# A nanobody against the polar strands of cytochrome c-550-like protein

An exposed, polar surface is hard to bind because its groups already have good partners in water, and a binder must replace the hydrogen bonds it displaces. The site on the cytochrome c-550-like protein of Thermostichus vulcanus posed this problem: it consisted mainly of two short strands and their connecting loop, rich in threonines and charged side chains.

Target sequence: AAGVDNYVIQYLKVTDTVELPVNDRGETKTFTAVDLTRGKRLFEENCKNCHVGGSTLPNPLVSLSLKDLKGATPPRDTIASLVAFQRSPKSYDGSEESYSCRRVSEDWLTTEQLETLAAFILRAAAVAPGWGVESFPDSAP

Starting nanobody: EVQLVESGGGLVQAGGSLRLFCAASGFTYSYGPSAWLRQAPGKRREWVATIGYTGFTAYADSVKDRFTISRDNAKNTVSLQMNSLKPEDTAIYFCARTDSPYGFFNPNNAPYWGQGTQVTVSS

Here is the predicted structure of the unmutated complex.
Amino acid sequence: AAGVDNYVIQYLKVTDTVELPVNDRGETKTFTAVDLTRGKRLFEENCKNCHVGGSTLPNPLVSLSLKDLKGATPPRDTIASLVAFQRSPKSYDGSEESYSCRRVSEDWLTTEQLETLAAFILRAAAVAPGWGVESFPDSAP
Amino acid sequence: EVQLVESGGGLVQAGGSLRLFCAASGFTYSYGPSAWLRQAPGKRREWVATIGYTGFTAYADSVKDRFTISRDNAKNTVSLQMNSLKPEDTAIYFCARTDSPYGFFNPNNAPYWGQGTQVTVSS
Repeated sequence: AAGVDNYVIQYLKVTDTVELPVNDRGETKTFTAVDLTRGKRLFEENCKNCHVGGSTLPNPLVSLSLKDLKGATPPRDTIASLVAFQRSPKSYDGSEESYSCRRVSEDWLTTEQLETLAAFILRAAAVAPGWGVESFPDSAP
Repeated sequence: EVQLVESGGGLVQAGGSLRLFCAASGFTYSYGPSAWLRQAPGKRREWVATIGYTGFTAYADSVKDRFTISRDNAKNTVSLQMNSLKPEDTAIYFCARTDSPYGFFNPNNAPYWGQGTQVTVSS
């Protein structure tokens, strides 16, 4: 359909809408394939230099796999938690500020834009083949 | 004349099981997002489980792996299977929902609620 990236259709399996968790209190939100397409563009523009295919390059801290998102303190596996992380990045154990990821101010991206970015990341982490996996597994030790 | 009516509550011994039902009538869509919440005496209402229009489910940590939310679109009912019940599960259980399948759903501020059904788990 017009305005929808083929990746969203083919790999995220969203032709119309998807429901995603907003927080750990049962709130949910519907995102359209167009929303996810917008989130993908934002990801490519702002995140993929360090997170190609949801991994972390070149010397990673933590990937964007669902396992790694859930394992953060606090967990980063909901829309609200990802938006909060991007507004004020913390270390993986939550003990201090992190400077390895850029803080995203309201002047840079609105909350609505960050929600589409978060939706793209969460959907990719849930269903996209190879998301969060290193590019060349045979290079492992 | 939208109505939600809970049933299936009662007294059960710890370790036992109950199944709650939430019958809906007057709604435009049988598959709108629905949730169960509970409130023990003197405590805040607590979210228990959500089922979305696509069948997406989510659970509070305190009930995960013990409770299962499900929906029968043909009968316009949502149910909550509660296994391995503990005294801490004692509460009035409410079903809540919206008549819109799309958009934002907040169980704690849902537009439609049942009157609740009492669940009591004895030790």

Residues are numbered sequentially along each chain, not by an antibody scheme. Each round mutated the parent sequence, meaning the best design up to that point. All structures and effects on binding were computed from a model's assessment of the interface, not measured.

## The CDR2 and CDR3 contacts along the strands

Round 1 introduced Y53->N/Y102->Q/F105->L, and predicted binding was greatly reduced. In the parent sequence, Y53 of CDR2 had hydrogen-bonded to target T17 and engaged target E19 through packing and a backbone hydrogen bond. In CDR3, Y102 had grazed target T17 and T30, while F105 paired its backbone with that of target T28. The mutant could not be placed reliably on the target. Losing three aromatic rings may have removed both contact surface and loop support, but no single mutation could be blamed.

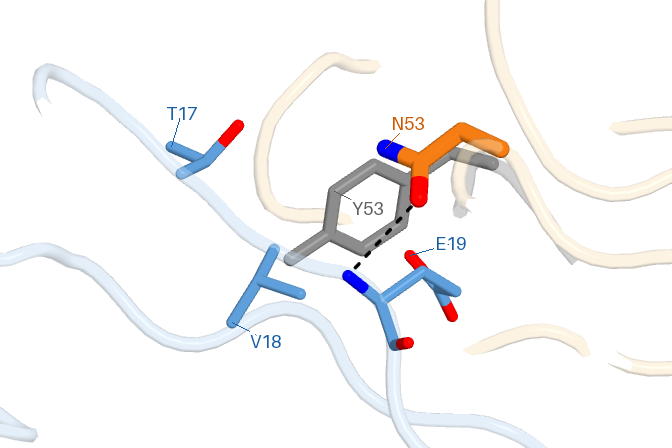
Y53->N near target T17, V18 and E19, with the old binder overlaid on the new pose, the old side chain in gray, the new one in orange and target residues in blue. Only one of the repeated predictions is pictured each time, with dashes for its possible hydrogen bonds; some don't hold up in repeat predictions, and the text doesn't count them.

In round 2, F104->Y was predicted to improve binding. The CDR3 phenylalanine had rested against target V22 and E27. Tyrosine kept that packing and added a hydrogen bond to E27, so its hydroxyl probably gave the acidic residue a polar partner without sacrificing the fit of the ring. Y104 was carried forward.

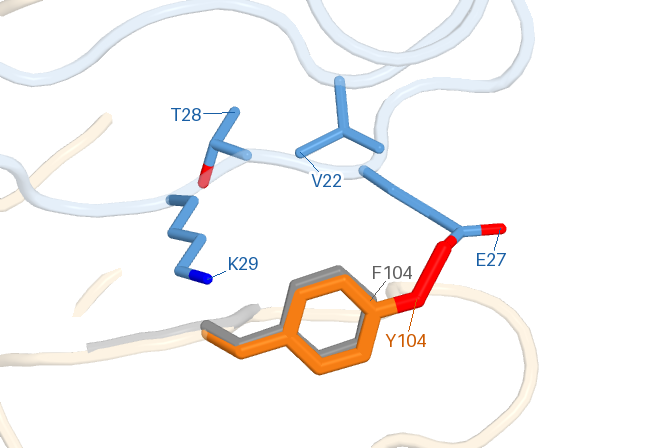
F104->Y beside target V22, E27, T28 and K29.

Round 3 tested G103->E, which reduced predicted binding. Glutamate preserved the hydrogen bonds from this stretch of CDR3 backbone to target T30, but packing was lost between binder T54 and target E19, and between binder Y104 and target V22. Accommodating a charged side chain where there had been none may have shifted the loops.

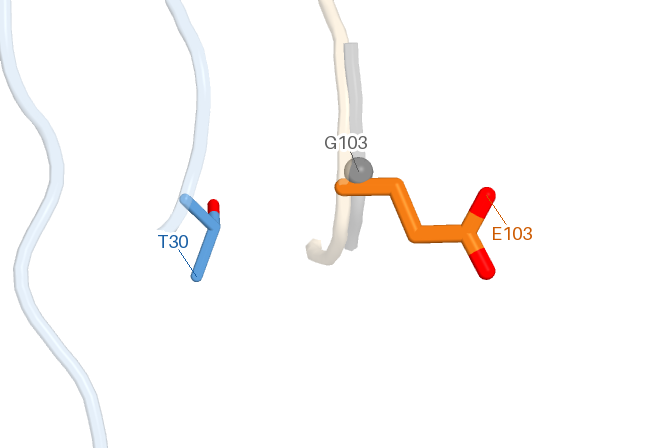
G103->E next to target T30.

With G52->K/T54->K/A58->L in round 4, predicted binding was sharply reduced. Among these CDR2 residues, T54 had packed against and hydrogen-bonded to target E19, G52 had only brushed it, and A58 had made no lasting contact. The mutant had no dependable pose, so the contacts could not show which change was responsible.

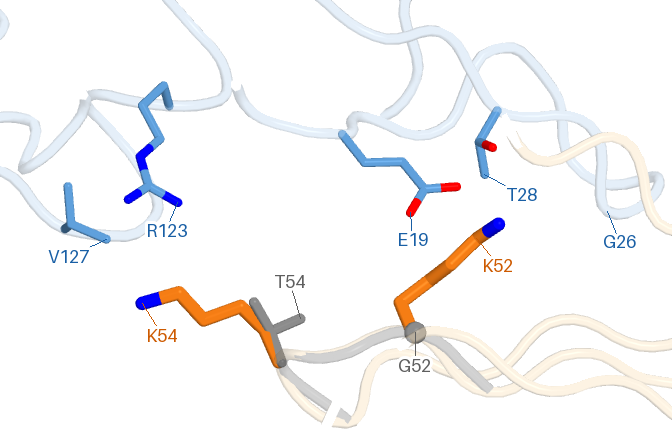
G52->K and T54->K with target E19, G26, T28, R123 and V127, the old binder overlaid on the new pose.

N106->V, in round 5, was predicted to impair binding slightly. Valine lay against target E27 as asparagine had, and the differences appeared outside CDR3. Binder P33 and T50 gained packing on target E19 and G26, respectively, and binder Y53 gained a hydrogen bond to the target T17 backbone. Binder T54, however, lost its packing and hydrogen bonds with E19, which may have outweighed those gains.

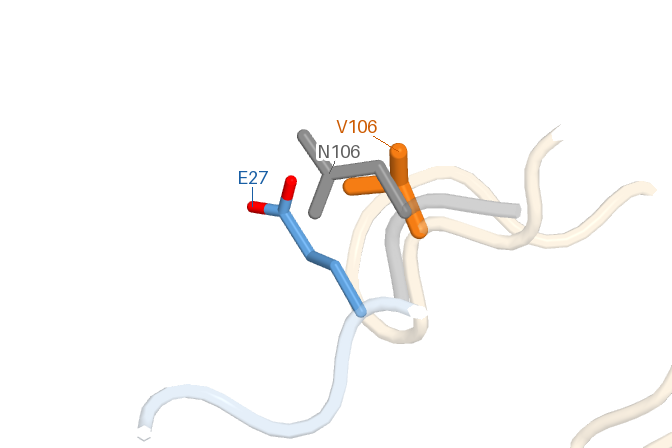
N106->V next to target E27.

## CDR2 and the carboxylates of target D16 and E19

Round 6 combined G52->K/T54->K/P101->I, and predicted binding was improved. Where glycine had hardly reached target E19, K52 packed against it, formed a salt bridge with it and hydrogen-bonded to target T28. K54 exchanged the threonine's contacts with E19 for a salt bridge to target D16. Binder Y102 settled onto target T30, while binder T50 lost its hydrogen bond to target G26 and binder Y53 lost those to T17 and E19.

Long, positively charged side chains plausibly suited these exposed carboxylates. Yet both lysines had also been present in round 4, so their context mattered, even though CDR3 position 101 made no stable target contact as either proline or isoleucine. All three mutations entered the parent sequence.

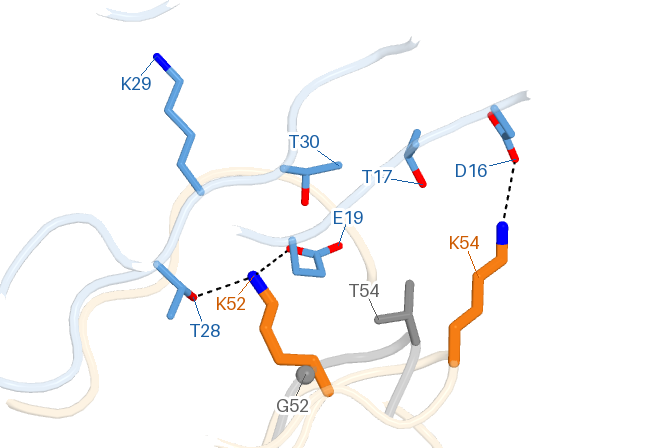
G52->K and T54->K among target D16, T17, E19, T28, K29 and T30.

Round 7 applied K52->G/K54->T/G103->S and greatly reduced predicted binding. The earlier hydrogen bonds of binder T50, Y53 and T54 returned, but both salt bridges disappeared, as did the packing of binder F56 on target E19 and binder Y102 on target T30. S103 kept the backbone pairing with T30 but lost glycine's additional hydrogen bond to it. Removing the lysines was a likely cause, although the serine may have contributed.

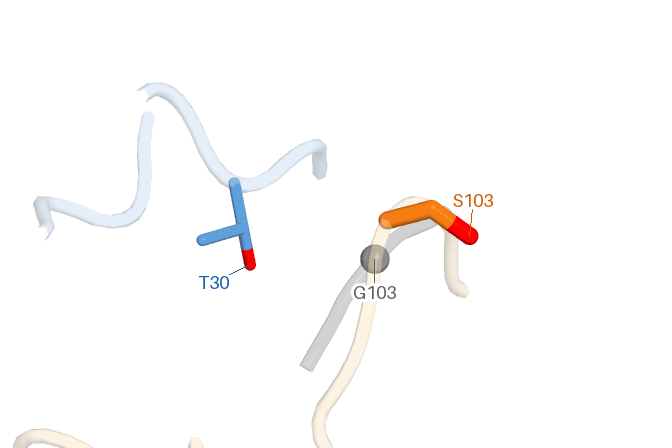
G103->S next to target T30.

## The rim of the site and binder F56

In round 8, N108->Q left predicted binding essentially unchanged. The CDR3 asparagine had only skimmed target R25, and the longer glutamine found no consistent partner. Neither amide seemed to contribute much, and N108 was retained.

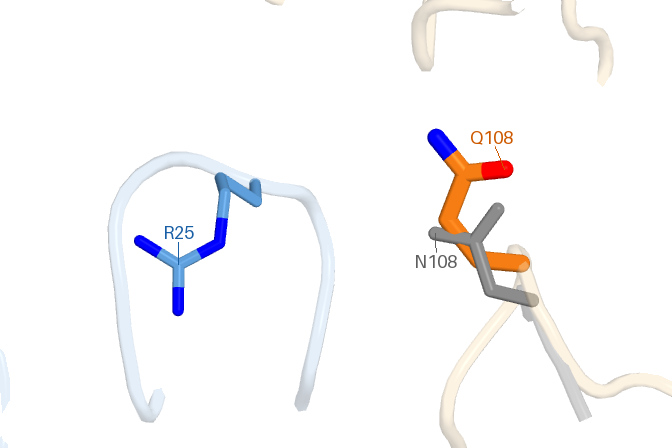
N108->Q near target R25.

Round 9 made the CDR1 mutation Y29->S, with no appreciable change in predicted binding. Neither residue held a contact with the target, which probably explained why the ring was dispensable. Binder Y102 gained packing against target T17 without evident benefit, and the mutation was not kept.

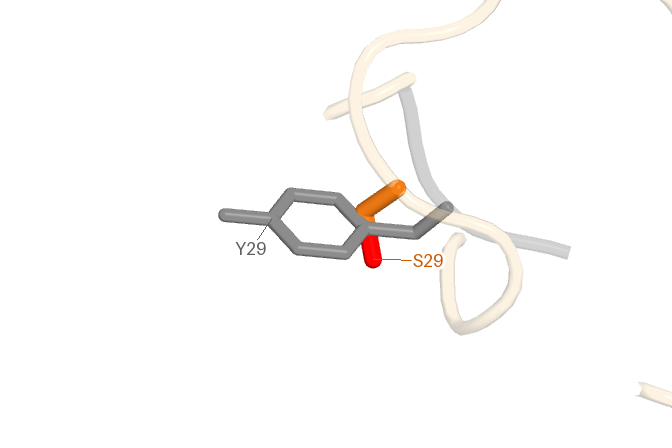
Y29->S, with no target residue close enough to be drawn.

After F56->Y in round 10, predicted binding was about the same. Either ring lay across target E19 and T28, and the added hydroxyl, unlike that of Y104, made no hydrogen bond to the target. Binder K54 gained a hydrogen bond to target T17 and binder Y102 packed against it, but the parent sequence kept F56.

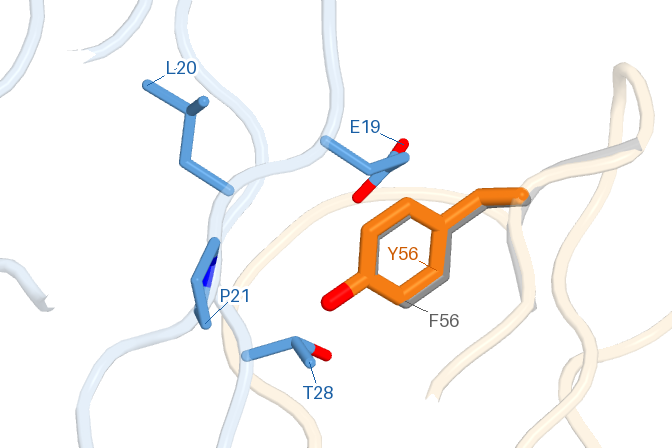
F56->Y beside target E19, L20, P21 and T28.

## The CDR3 backbone pairing and the CDR2 lysines

Round 11 tested F105->R/P107->E/N108->A, which was predicted to impair binding severely. F105 had paired with the target T28 backbone, P107 had rested on target G26, and N108 had been marginal. No credible pose emerged. Putting charges in place of two nonpolar residues may have disorganized CDR3, though the individual effects were not separated.

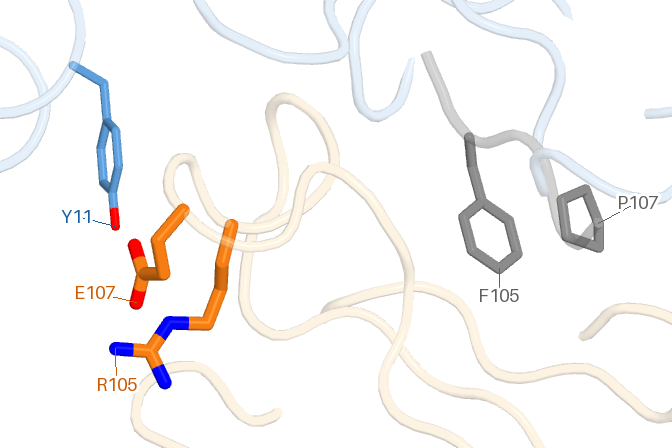
F105->R and P107->E with target Y11, the old binder overlaid on the new pose.

The single reversion K54->T in round 12 strongly reduced predicted binding. It removed the lysine that had bridged to target D16, and the binder no longer docked reliably. Threonine had engaged target E19 when binder position 52 was glycine. With K52 now claiming that carboxylate, threonine may have been unable to resume its old role.

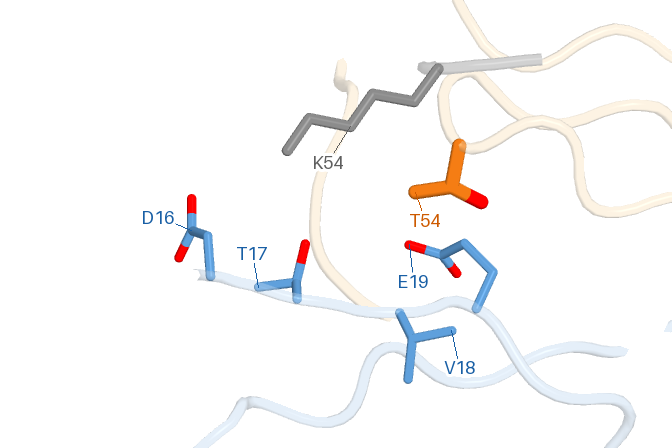
K54->T near target D16, T17, V18 and E19.

Round 13 brought together K52->G/Y102->F/F105->R, and predicted binding was greatly reduced. The original residues had supplied the salt bridge to target E19, packing on target T30 and hydrogen bonds to target T28. The mutant's placement was too uncertain to interpret, and changes in either loop could have accounted for the loss.

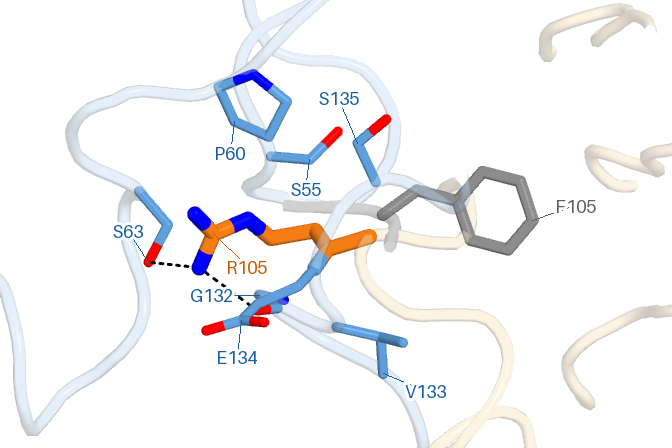
F105->R with target S55, P60, S63 and G132 through S135, the old binder overlaid on the new pose.

In round 14, F105->V alone was predicted to impair binding severely. Valine could in principle have made the same backbone hydrogen bond to target T28, yet no trustworthy pose remained, so that contact did not explain the result. The phenyl ring may have held CDR3 in shape for pairing. This would also fit the leucine and arginine variants, although those carried other mutations.

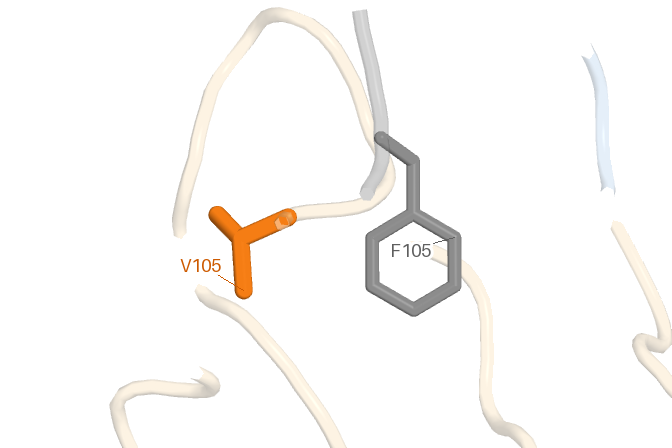
F105->V with the old binder overlaid on the new pose and no target residue close enough to be drawn.

Round 15 tried K54->N, giving a large reduction in predicted binding. As with threonine, the partner for target D16 was gone and the pose became uncertain. Both replacements were polar but short and neutral, suggesting that this parent sequence depended on lysine's charge, its reach or both.

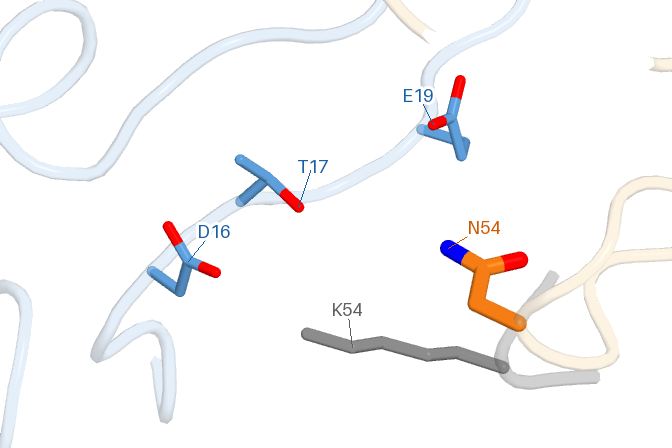
K54->N near target D16, T17 and E19.

## The target segment from P21 to G26

P107->L, in round 16, reduced predicted binding. Proline had packed against target G26, whereas leucine formed a backbone-to-backbone hydrogen bond with it in a different binding pose. Proline restricts backbone rotation, and the new bond may not have compensated for losing that restraint on CDR3.

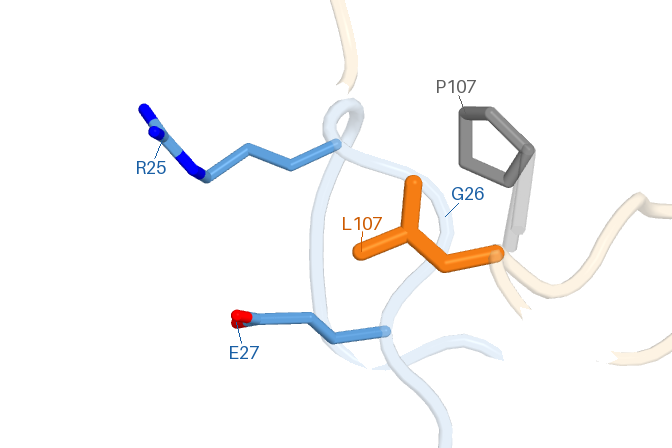
P107->L beside target R25, G26 and E27, the old binder overlaid on the new pose.

Round 17 introduced A58->L, and predicted binding was improved. Alanine had made no persistent contact, but the longer leucine reached from CDR2 to target P21, probably covering a small nonpolar patch on this polar surface. L58 was kept.

This design differed from the round 4 mutant only by P101->I. That mutation therefore mattered greatly alongside K52, K54 and L58, despite making no stable target contact. An effect on CDR3 conformation was a possible reason.

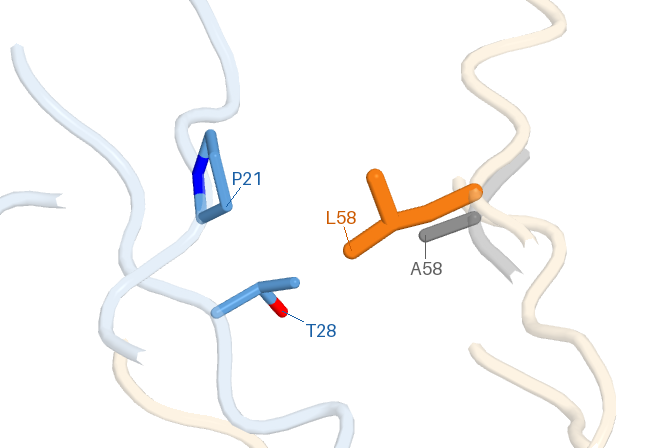
A58->L beside target P21 and T28.

## The whole interface

The best design carried G52->K/T54->K/A58->L/P101->I/F104->Y. Its predicted binding was greatly improved over the start, and its interface was modelled with moderate confidence.

Final nanobody: EVQLVESGGGLVQAGGSLRLFCAASGFTYSYGPSAWLRQAPGKRREWVATIKYKGFTLYADSVKDRFTISRDNAKNTVSLQMNSLKPEDTAIYFCARTDSIYGYFNPNNAPYWGQGTQVTVSS

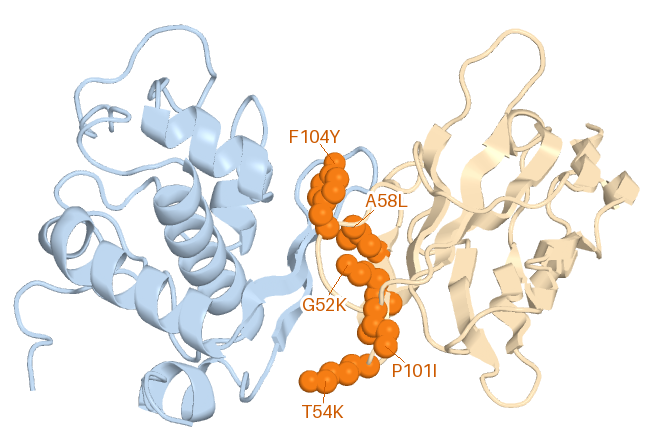
The final complex, with the target in pale blue, the binder in pale orange and side chains that differ from the start as orange spheres.

In CDR2, the predictions favored long, positive side chains at binder positions 52 and 54, facing target E19 and D16, and a leucine at 58 to reach target P21. Either phenylalanine or tyrosine served at 56. In CDR3, they favored backbone pairing with target T30 and T28 through glycine at 103 and phenylalanine at 105, with tyrosine at 104 to hydrogen-bond to target E27 and proline at 107 against target G26. Isoleucine was preferred to proline at 101 in combination with the new CDR2.

The predictions argued against shortening and neutralizing K54 in the presence of K52, replacing F105 or P107, placing glutamate at 103 and, more mildly, placing valine at 106. The single mutations at peripheral positions 29 and 108 made little difference. Overall, they favored a binder that matched the target's carboxylates with charged or polar partners while preserving the CDR3 backbone pairing along its strand.